A tryptophan on a loop, beside a helical face rich in aspartate and glutamate, marked the binding site on the target, a HEPN domain-containing protein from unclassified Acidobacteriota. The binder was a nanobody, numbered here sequentially along its chain. All structures and binding effects described are computed predictions, not experimental measurements.

Target: MAKTKKQRVAEARDHLSRAQQQCDQAATDAWEPAEPADCVTKCFYAFENAVVAAAVGVGIAWTKNHVEKARLAKRLFDENKVRTDVSSNLTWLNPVRKDISYGEPGEELANVDLEDLVSDLEAFINEVEELLVSIEEG

Starting nanobody: QVQLVESGGALVQPGGSLRLSCAASGFTHPITRMRWYRQAPGKEREWVAGMFVYTGVKSYEDSVKGRFTISRDDARNTVYLQMNSLKPEDTAVYYCNVYSGSSYWGQGTQVTVSS

Predicted complex (target, then binder):
Amino acid sequence: MAKTKKQRVAEARDHLSRAQQQCDQAATDAWEPAEPADCVTKCFYAFENAVVAAAVGVGIAWTKNHVEKARLAKRLFDENKVRTDVSSNLTWLNPVRKDISYGEPGEELANVDLEDLVSDLEAFINEVEELLVSIEEG
Amino acid sequence: QVQLVESGGALVQPGGSLRLSCAASGFTHPITRMRWYRQAPGKEREWVAGMFVYTGVKSYEDSVKGRFTISRDDARNTVYLQMNSLKPEDTAVYYCNVYSGSSYWGQGTQVTVSS
């Protein structure tokens, strides 16, 4: 059953709101005193939620699988639905996030530039917001 | 062409105030983070203040907290550093740094705090 444009945008905005909330928290975690594990984890889920928001907005199906969400990010970029390819962010963050969740953060966490990660996330969330506005008005 | 131009550096007495500006132009991608750094003679460049553009979250190096304020003017694509209660140890070249998919630096502006 096909959803209307209004239904897609409303659902997309729910996902984007979760992404924004996670981004706001990650931004706090990125500054001194930094909380790297919390920051990375929030950025990972925020990127995923923003990707899902974009997909829902343009009417592309999504799944809960983390690897499939990274593929979805690549598809959205390749099909010119978004201007930024965040699939690489999701791909390298996923194992870091997973190690954190098992209480085993690896050496790679110490090398993450948290401020750059948050900045990239903020840019993508804003891009998806612009996309949803465009869909709603067109 | 991307350009970052700092201004506002001057000679000022201890306890005085200055407002530094960093005007950004030519960016094709949004600026999402702004920072100020400083470098005193013979020292390494050190971070002073930072701000995430969309969340508005700010942070400061401990020695400047309560004295310095980072801010921005969206209409002019300009970031500011308001510096109050200046001390001789604040003497340095101050650099603007912005993030827009990659990092960009300005040329610096000299602040000298001396009686």

The starting nanobody served as the working design, and the first variant made from it carried G50N and S59Y. In CDR2, G50 had grazed the target's tryptophan, W31, and S59 had packed against it. Predicted binding was weaker. No reliable pose emerged, perhaps because one or both larger side chains crowded W31.

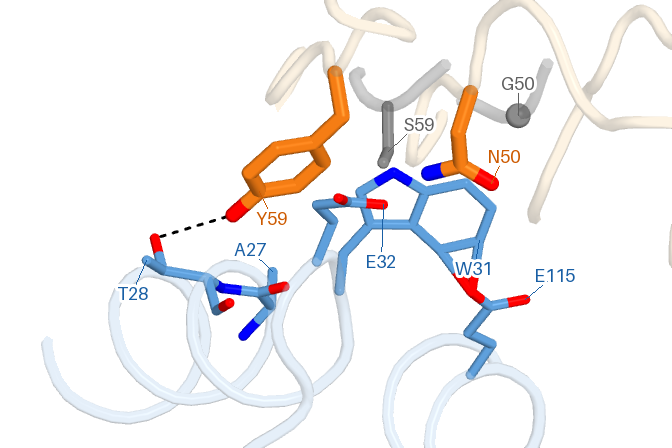
G50N and S59Y near target W31 and E32, with old side chains in gray, new ones in orange and target residues in blue. Dashes in these pictures mark polar contacts in a single prediction; the discussion ignores those that don't recur across predictions.

T32K was paired with Y99W. In CDR1, T32 had hydrogen-bonded to the backbone of target S119 and touched A123; in CDR3, Y99 had packed on target D116, S119 and D120, hydrogen-bonding to the last. Computed binding went down. The placement was too uncertain to show which mutation was responsible.

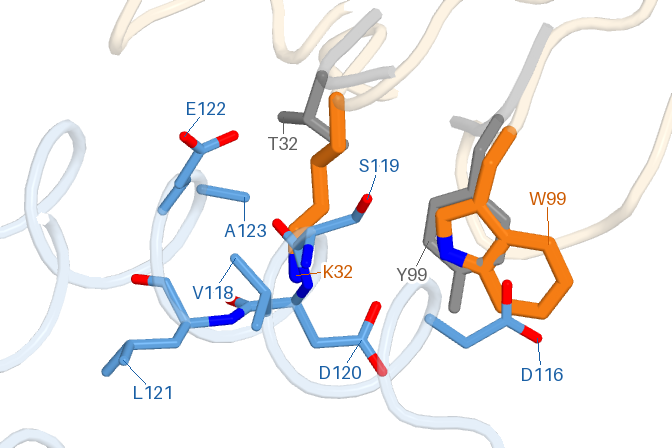
T32K and Y99W, overlaid on the earlier pose, near target D116, S119, D120 and A123.

G50R alone replaced the glycine at the edge of target W31. The result was a predicted loss, with no dependable pose. An arginine probably needed more room than this position offered.

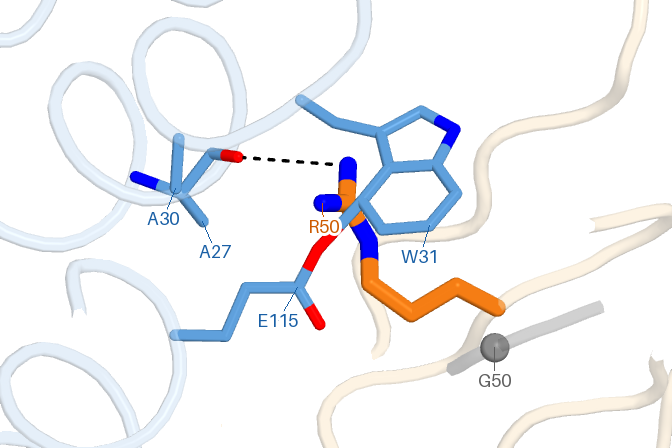
G50R near target A27, A30, W31 and E115.

T55V came with S59T. The binder's T55 had nestled against target C23, D24, A27 and E122, hydrogen-bonding to E122 through both backbone and side chain, while S59 had touched W31. The modelled interface deteriorated and the pose became uncertain. Valine has threonine's shape without its hydroxyl, so a missing hydrogen bond was plausible, though S59T may have contributed.

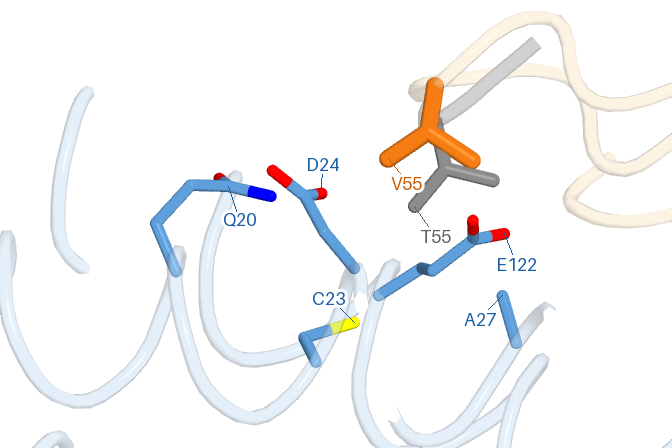
T55V, overlaid on the earlier pose, near target C23, D24, A27 and E122.

T55N changed only the threonine bonded to target E122. Predicted affinity decreased, and the nanobody could not be placed reliably. Asparagine can also donate hydrogen bonds, which suggested that shape mattered here as well as polarity.

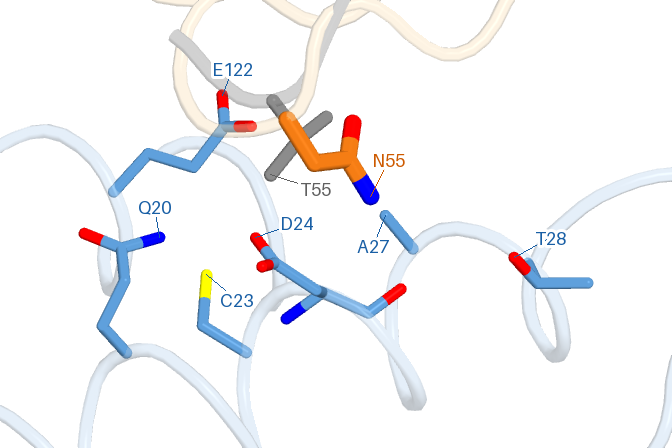
T55N, overlaid on the earlier pose, near target C23, D24, A27 and E122.

H29Y and R33L both altered CDR1. H29 had made no consistent contact, while R33 had packed on target W31 and E115, hydrogen-bonded to the E115 backbone and formed a salt bridge with D116. Computed binding went up sharply, and this became the working design. Y29 reached target A123, and L33 kept the packing on W31 and E115 without the polar bonds. Nonpolar contact may have been worth more than the salt bridge, but the two mutations' shares could not be separated.

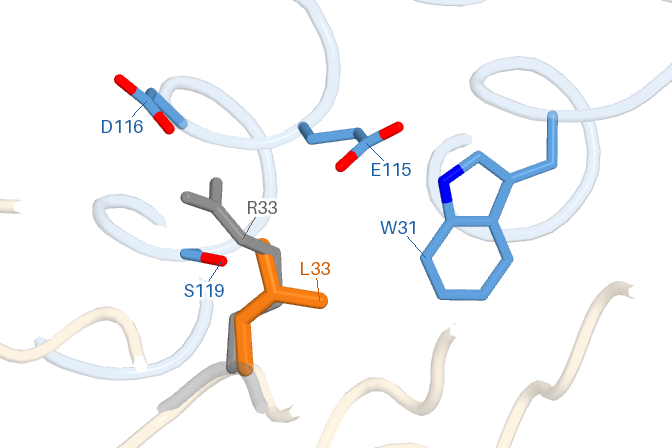
R33L near target W31, E115, D116 and S119.

T55Y put an aromatic ring in place of the threonine lying between target C23, D24, A27 and E122. Predicted binding was much weaker, and no credible pose remained. Tyrosine's hydroxyl sits at the end of a long side chain, probably too bulky for this spot.

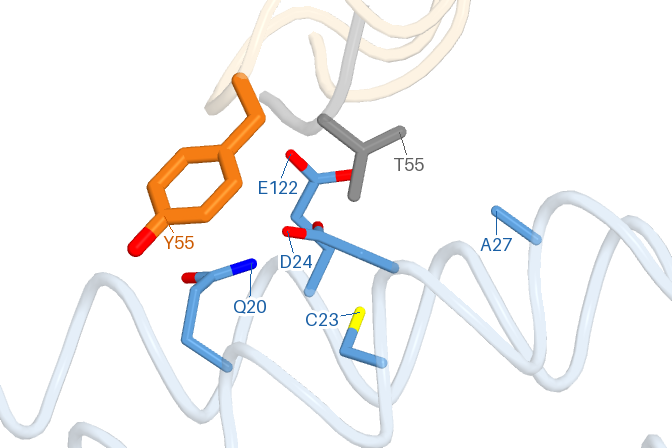
T55Y near target C23, D24, A27 and E122.

Y29N was combined with F52W. Y29 had rested on target A123, and F52 in CDR2 had been surrounded by target A27, A30, W31, E115, V118 and E122. A large predicted loss followed, without a trustworthy pose. Tryptophan may have overfilled the hollow, or asparagine may have given up useful packing.

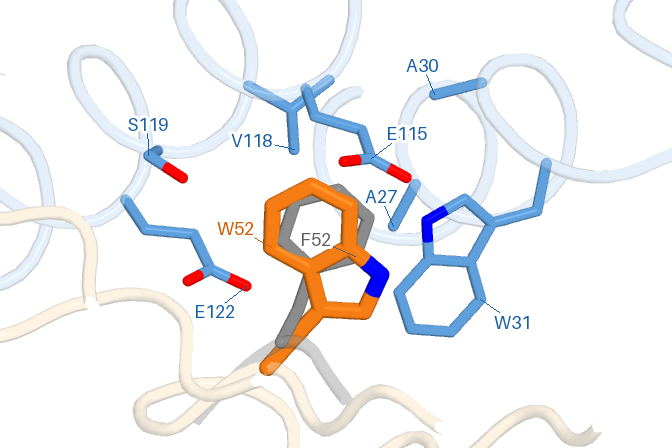
F52W near target A27, A30, W31, V118 and E122.

Y99R replaced the tyrosine that had lain along target D116, S119 and D120 and hydrogen-bonded to D120. Predicted affinity increased, and the mutation joined the working design. R99 packed on D116 and formed salt bridges with both aspartates. Its positive charge likely suited the acidic pair better than a neutral hydroxyl had.

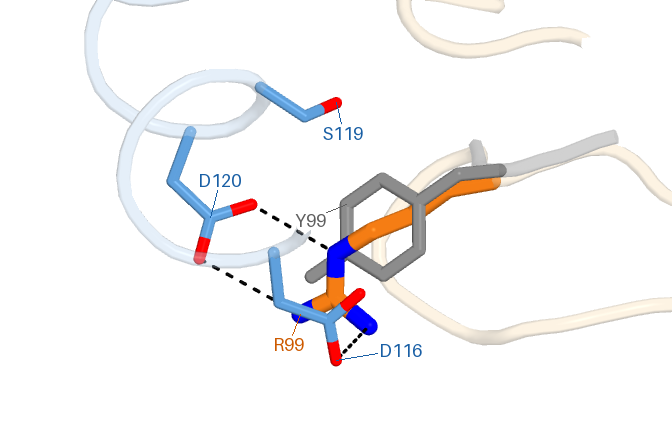
Y99R near target D116, S119 and D120.

T32F removed a threonine that had hydrogen-bonded to target S119 and packed on S119 and A123. The modelled interface improved, so F32 was kept. The ring lay on target E122, A123 and N126, and the binder's Y54 gained packing on Q20 and I125 and a hydrogen bond to Q20. Broader coverage of the helices apparently outweighed the lost bonds to S119.

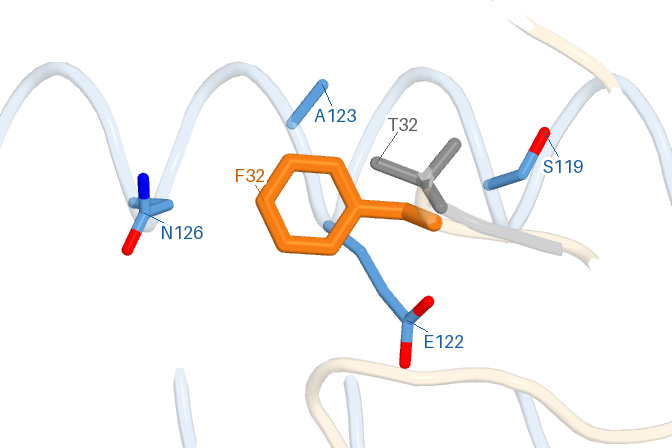
T32F near target S119, E122, A123 and N126.

Y54R was made together with S103N. In CDR2, Y54 had packed on target Q20, E122, I125 and N126, with a hydrogen bond to Q20 and a backbone bond to E122; S103 in CDR3 had lacked a stable contact. The pair gave a predicted gain and entered the working design. R54 retained the tyrosine's contacts except N126, and N103 hydrogen-bonded to target D116. The binder's R35 and W47 gained packing on target W31, and V53 a backbone bond to E122, while V57 left W31 and S59 lost a bond to target E32. The new bond to D116 or the added charge near an acidic surface could have helped, although R54 formed no salt bridge.

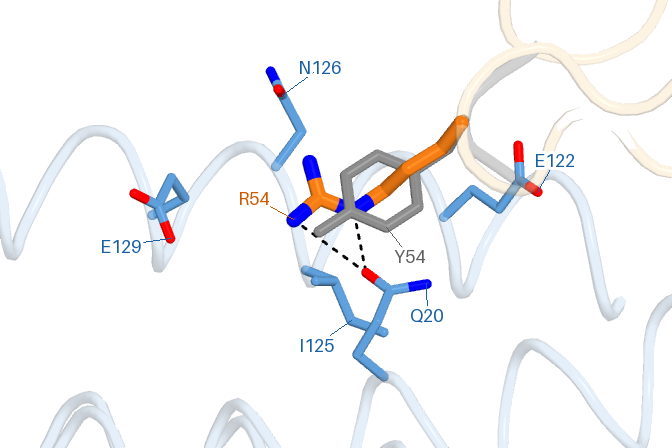
Y54R near target Q20, E122, I125 and N126.

L33R restored the original arginine, alongside G50N. L33 had packed on target W31, E115 and S119, and G50 had only brushed W31. Computed binding went down steeply, leaving the pose unresolved. Both mutations bordered the tryptophan, and either could have disturbed the fit around it.

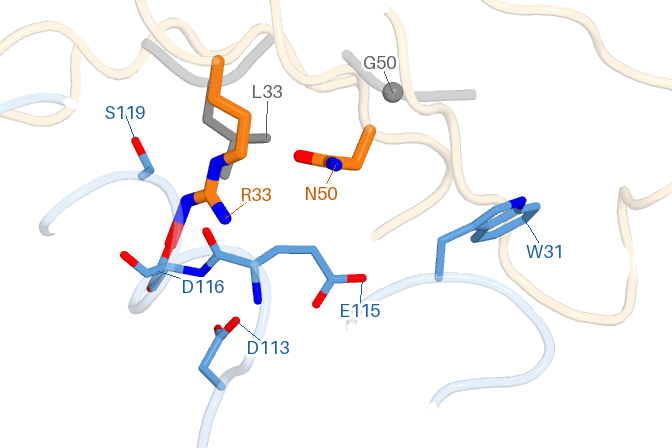
L33R and G50N near target W31, E115, D116 and S119.

G50R and T55N were then combined, replacing the glycine beside target W31 and the threonine bonded to E122. Predicted affinity decreased greatly, with no convincing pose. Each had been unfavorable alone, and the mutations adopted since did not appear to make room for the pair.

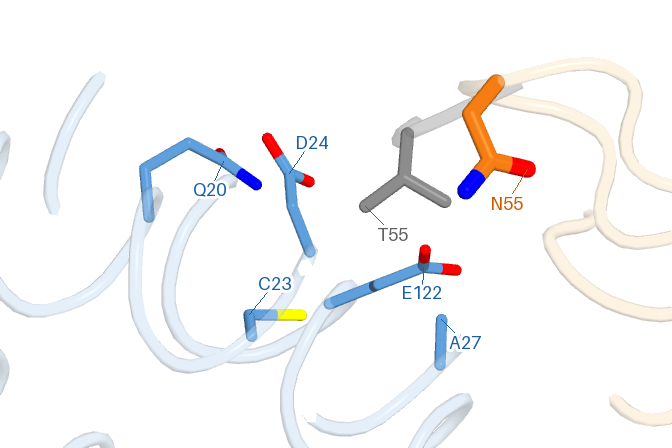
T55N near target C23, D24, A27 and E122.

R99T exchanged the arginine bridging target D116 and D120 for a short, neutral residue. Predicted binding was weaker. T99 only skimmed D116 and S119, and both salt bridges disappeared, as did the binder's R35 contact with target W31, F52 contact with S119 and V53 bond to E122. Like the comparison with tyrosine, this pointed to a preference for a long, positive side chain.

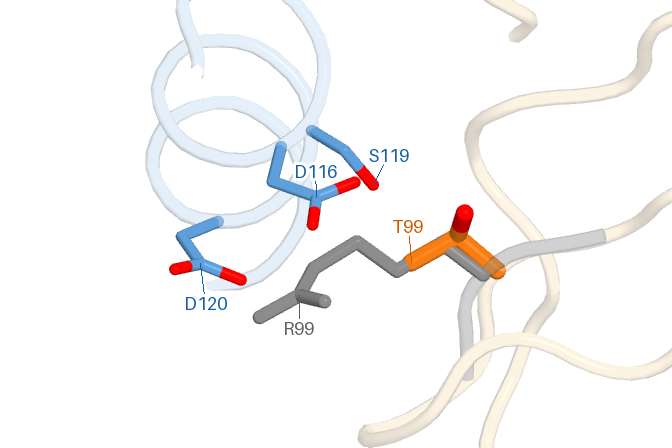
R99T near target D116, S119 and D120.

G50P accompanied F52Y. G50 had sat at the rim of target W31, and F52 had filled the hollow lined by A27, A30, W31, E115, V118, S119 and E122. The modelled interface deteriorated severely, and no pose could be trusted. Proline may have distorted the backbone, or the added hydroxyl may have been buried without a partner.

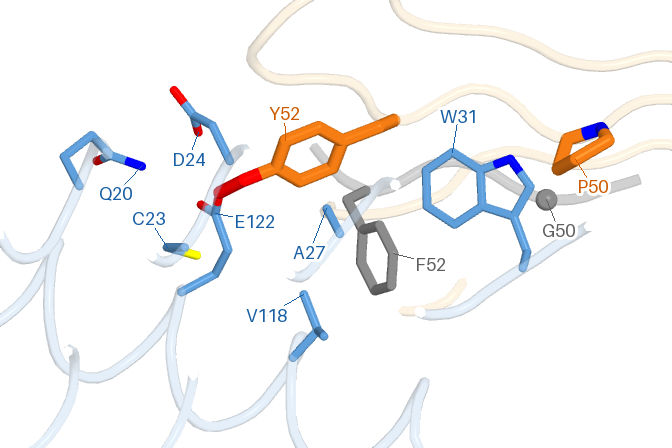
G50P and F52Y near target A27, W31, V118 and E122.

Y29F and L33A trimmed two CDR1 side chains. Y29 had packed on target A123, and L33 on W31, E115 and S119. The predicted loss was large. F29 merely grazed target R83, and A33 grazed S119. The binder's R99 picked up S119, but R35 lost target W31 and F52 lost S119. Shortening the leucine probably left a gap beside W31, though removal of the tyrosine hydroxyl may also have mattered.

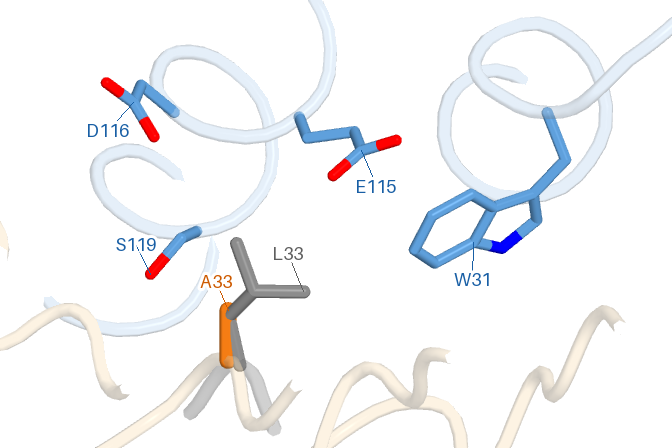
L33A near target W31, E115, D116 and S119.

The best design overall carried H29Y, T32F, R33L, Y54R, Y99R and S103N. Its predicted binding was much stronger than that of the starting nanobody, and its interface was modelled with confidence.

Final nanobody: QVQLVESGGALVQPGGSLRLSCAASGFTYPIFLMRWYRQAPGKEREWVAGMFVRTGVKSYEDSVKGRFTISRDDARNTVYLQMNSLKPEDTAVYYCNVRSGSNYWGQGTQVTVSS

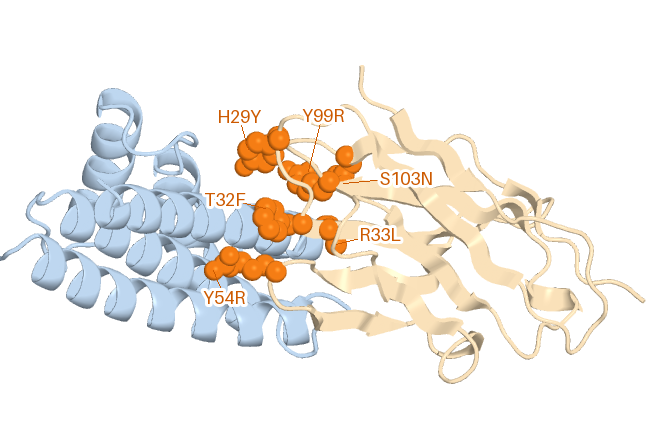
The final complex, with the target in pale blue, the binder in pale orange and side chains differing from the start as orange spheres.

Taken together, the predictions favored close, largely nonpolar packing around target W31, supplied by the binder's L33, F52 and W47, with glycine at position 50 and serine at 59. They favored a compact threonine at 55 to bond with target E122, and an aromatic ring at 32 across E122, A123 and N126. The acidic patch of E115, D116 and D120 was matched by arginine at 99 and by the unchanged R35. Y29, L33, R54 and N103 belonged to favorable pairs, so their individual contributions remained uncertain.

The predictions argued against arginine at 50, asparagine or tyrosine at 55, and giving up the positive charge at 99. Enlarging F52 or replacing L33 also looked unfavorable, though these were tested only alongside other mutations. Overall, they favored positive charge where it could reach the target's carboxylates, and a snug fit without extra bulk beside W31 and A27.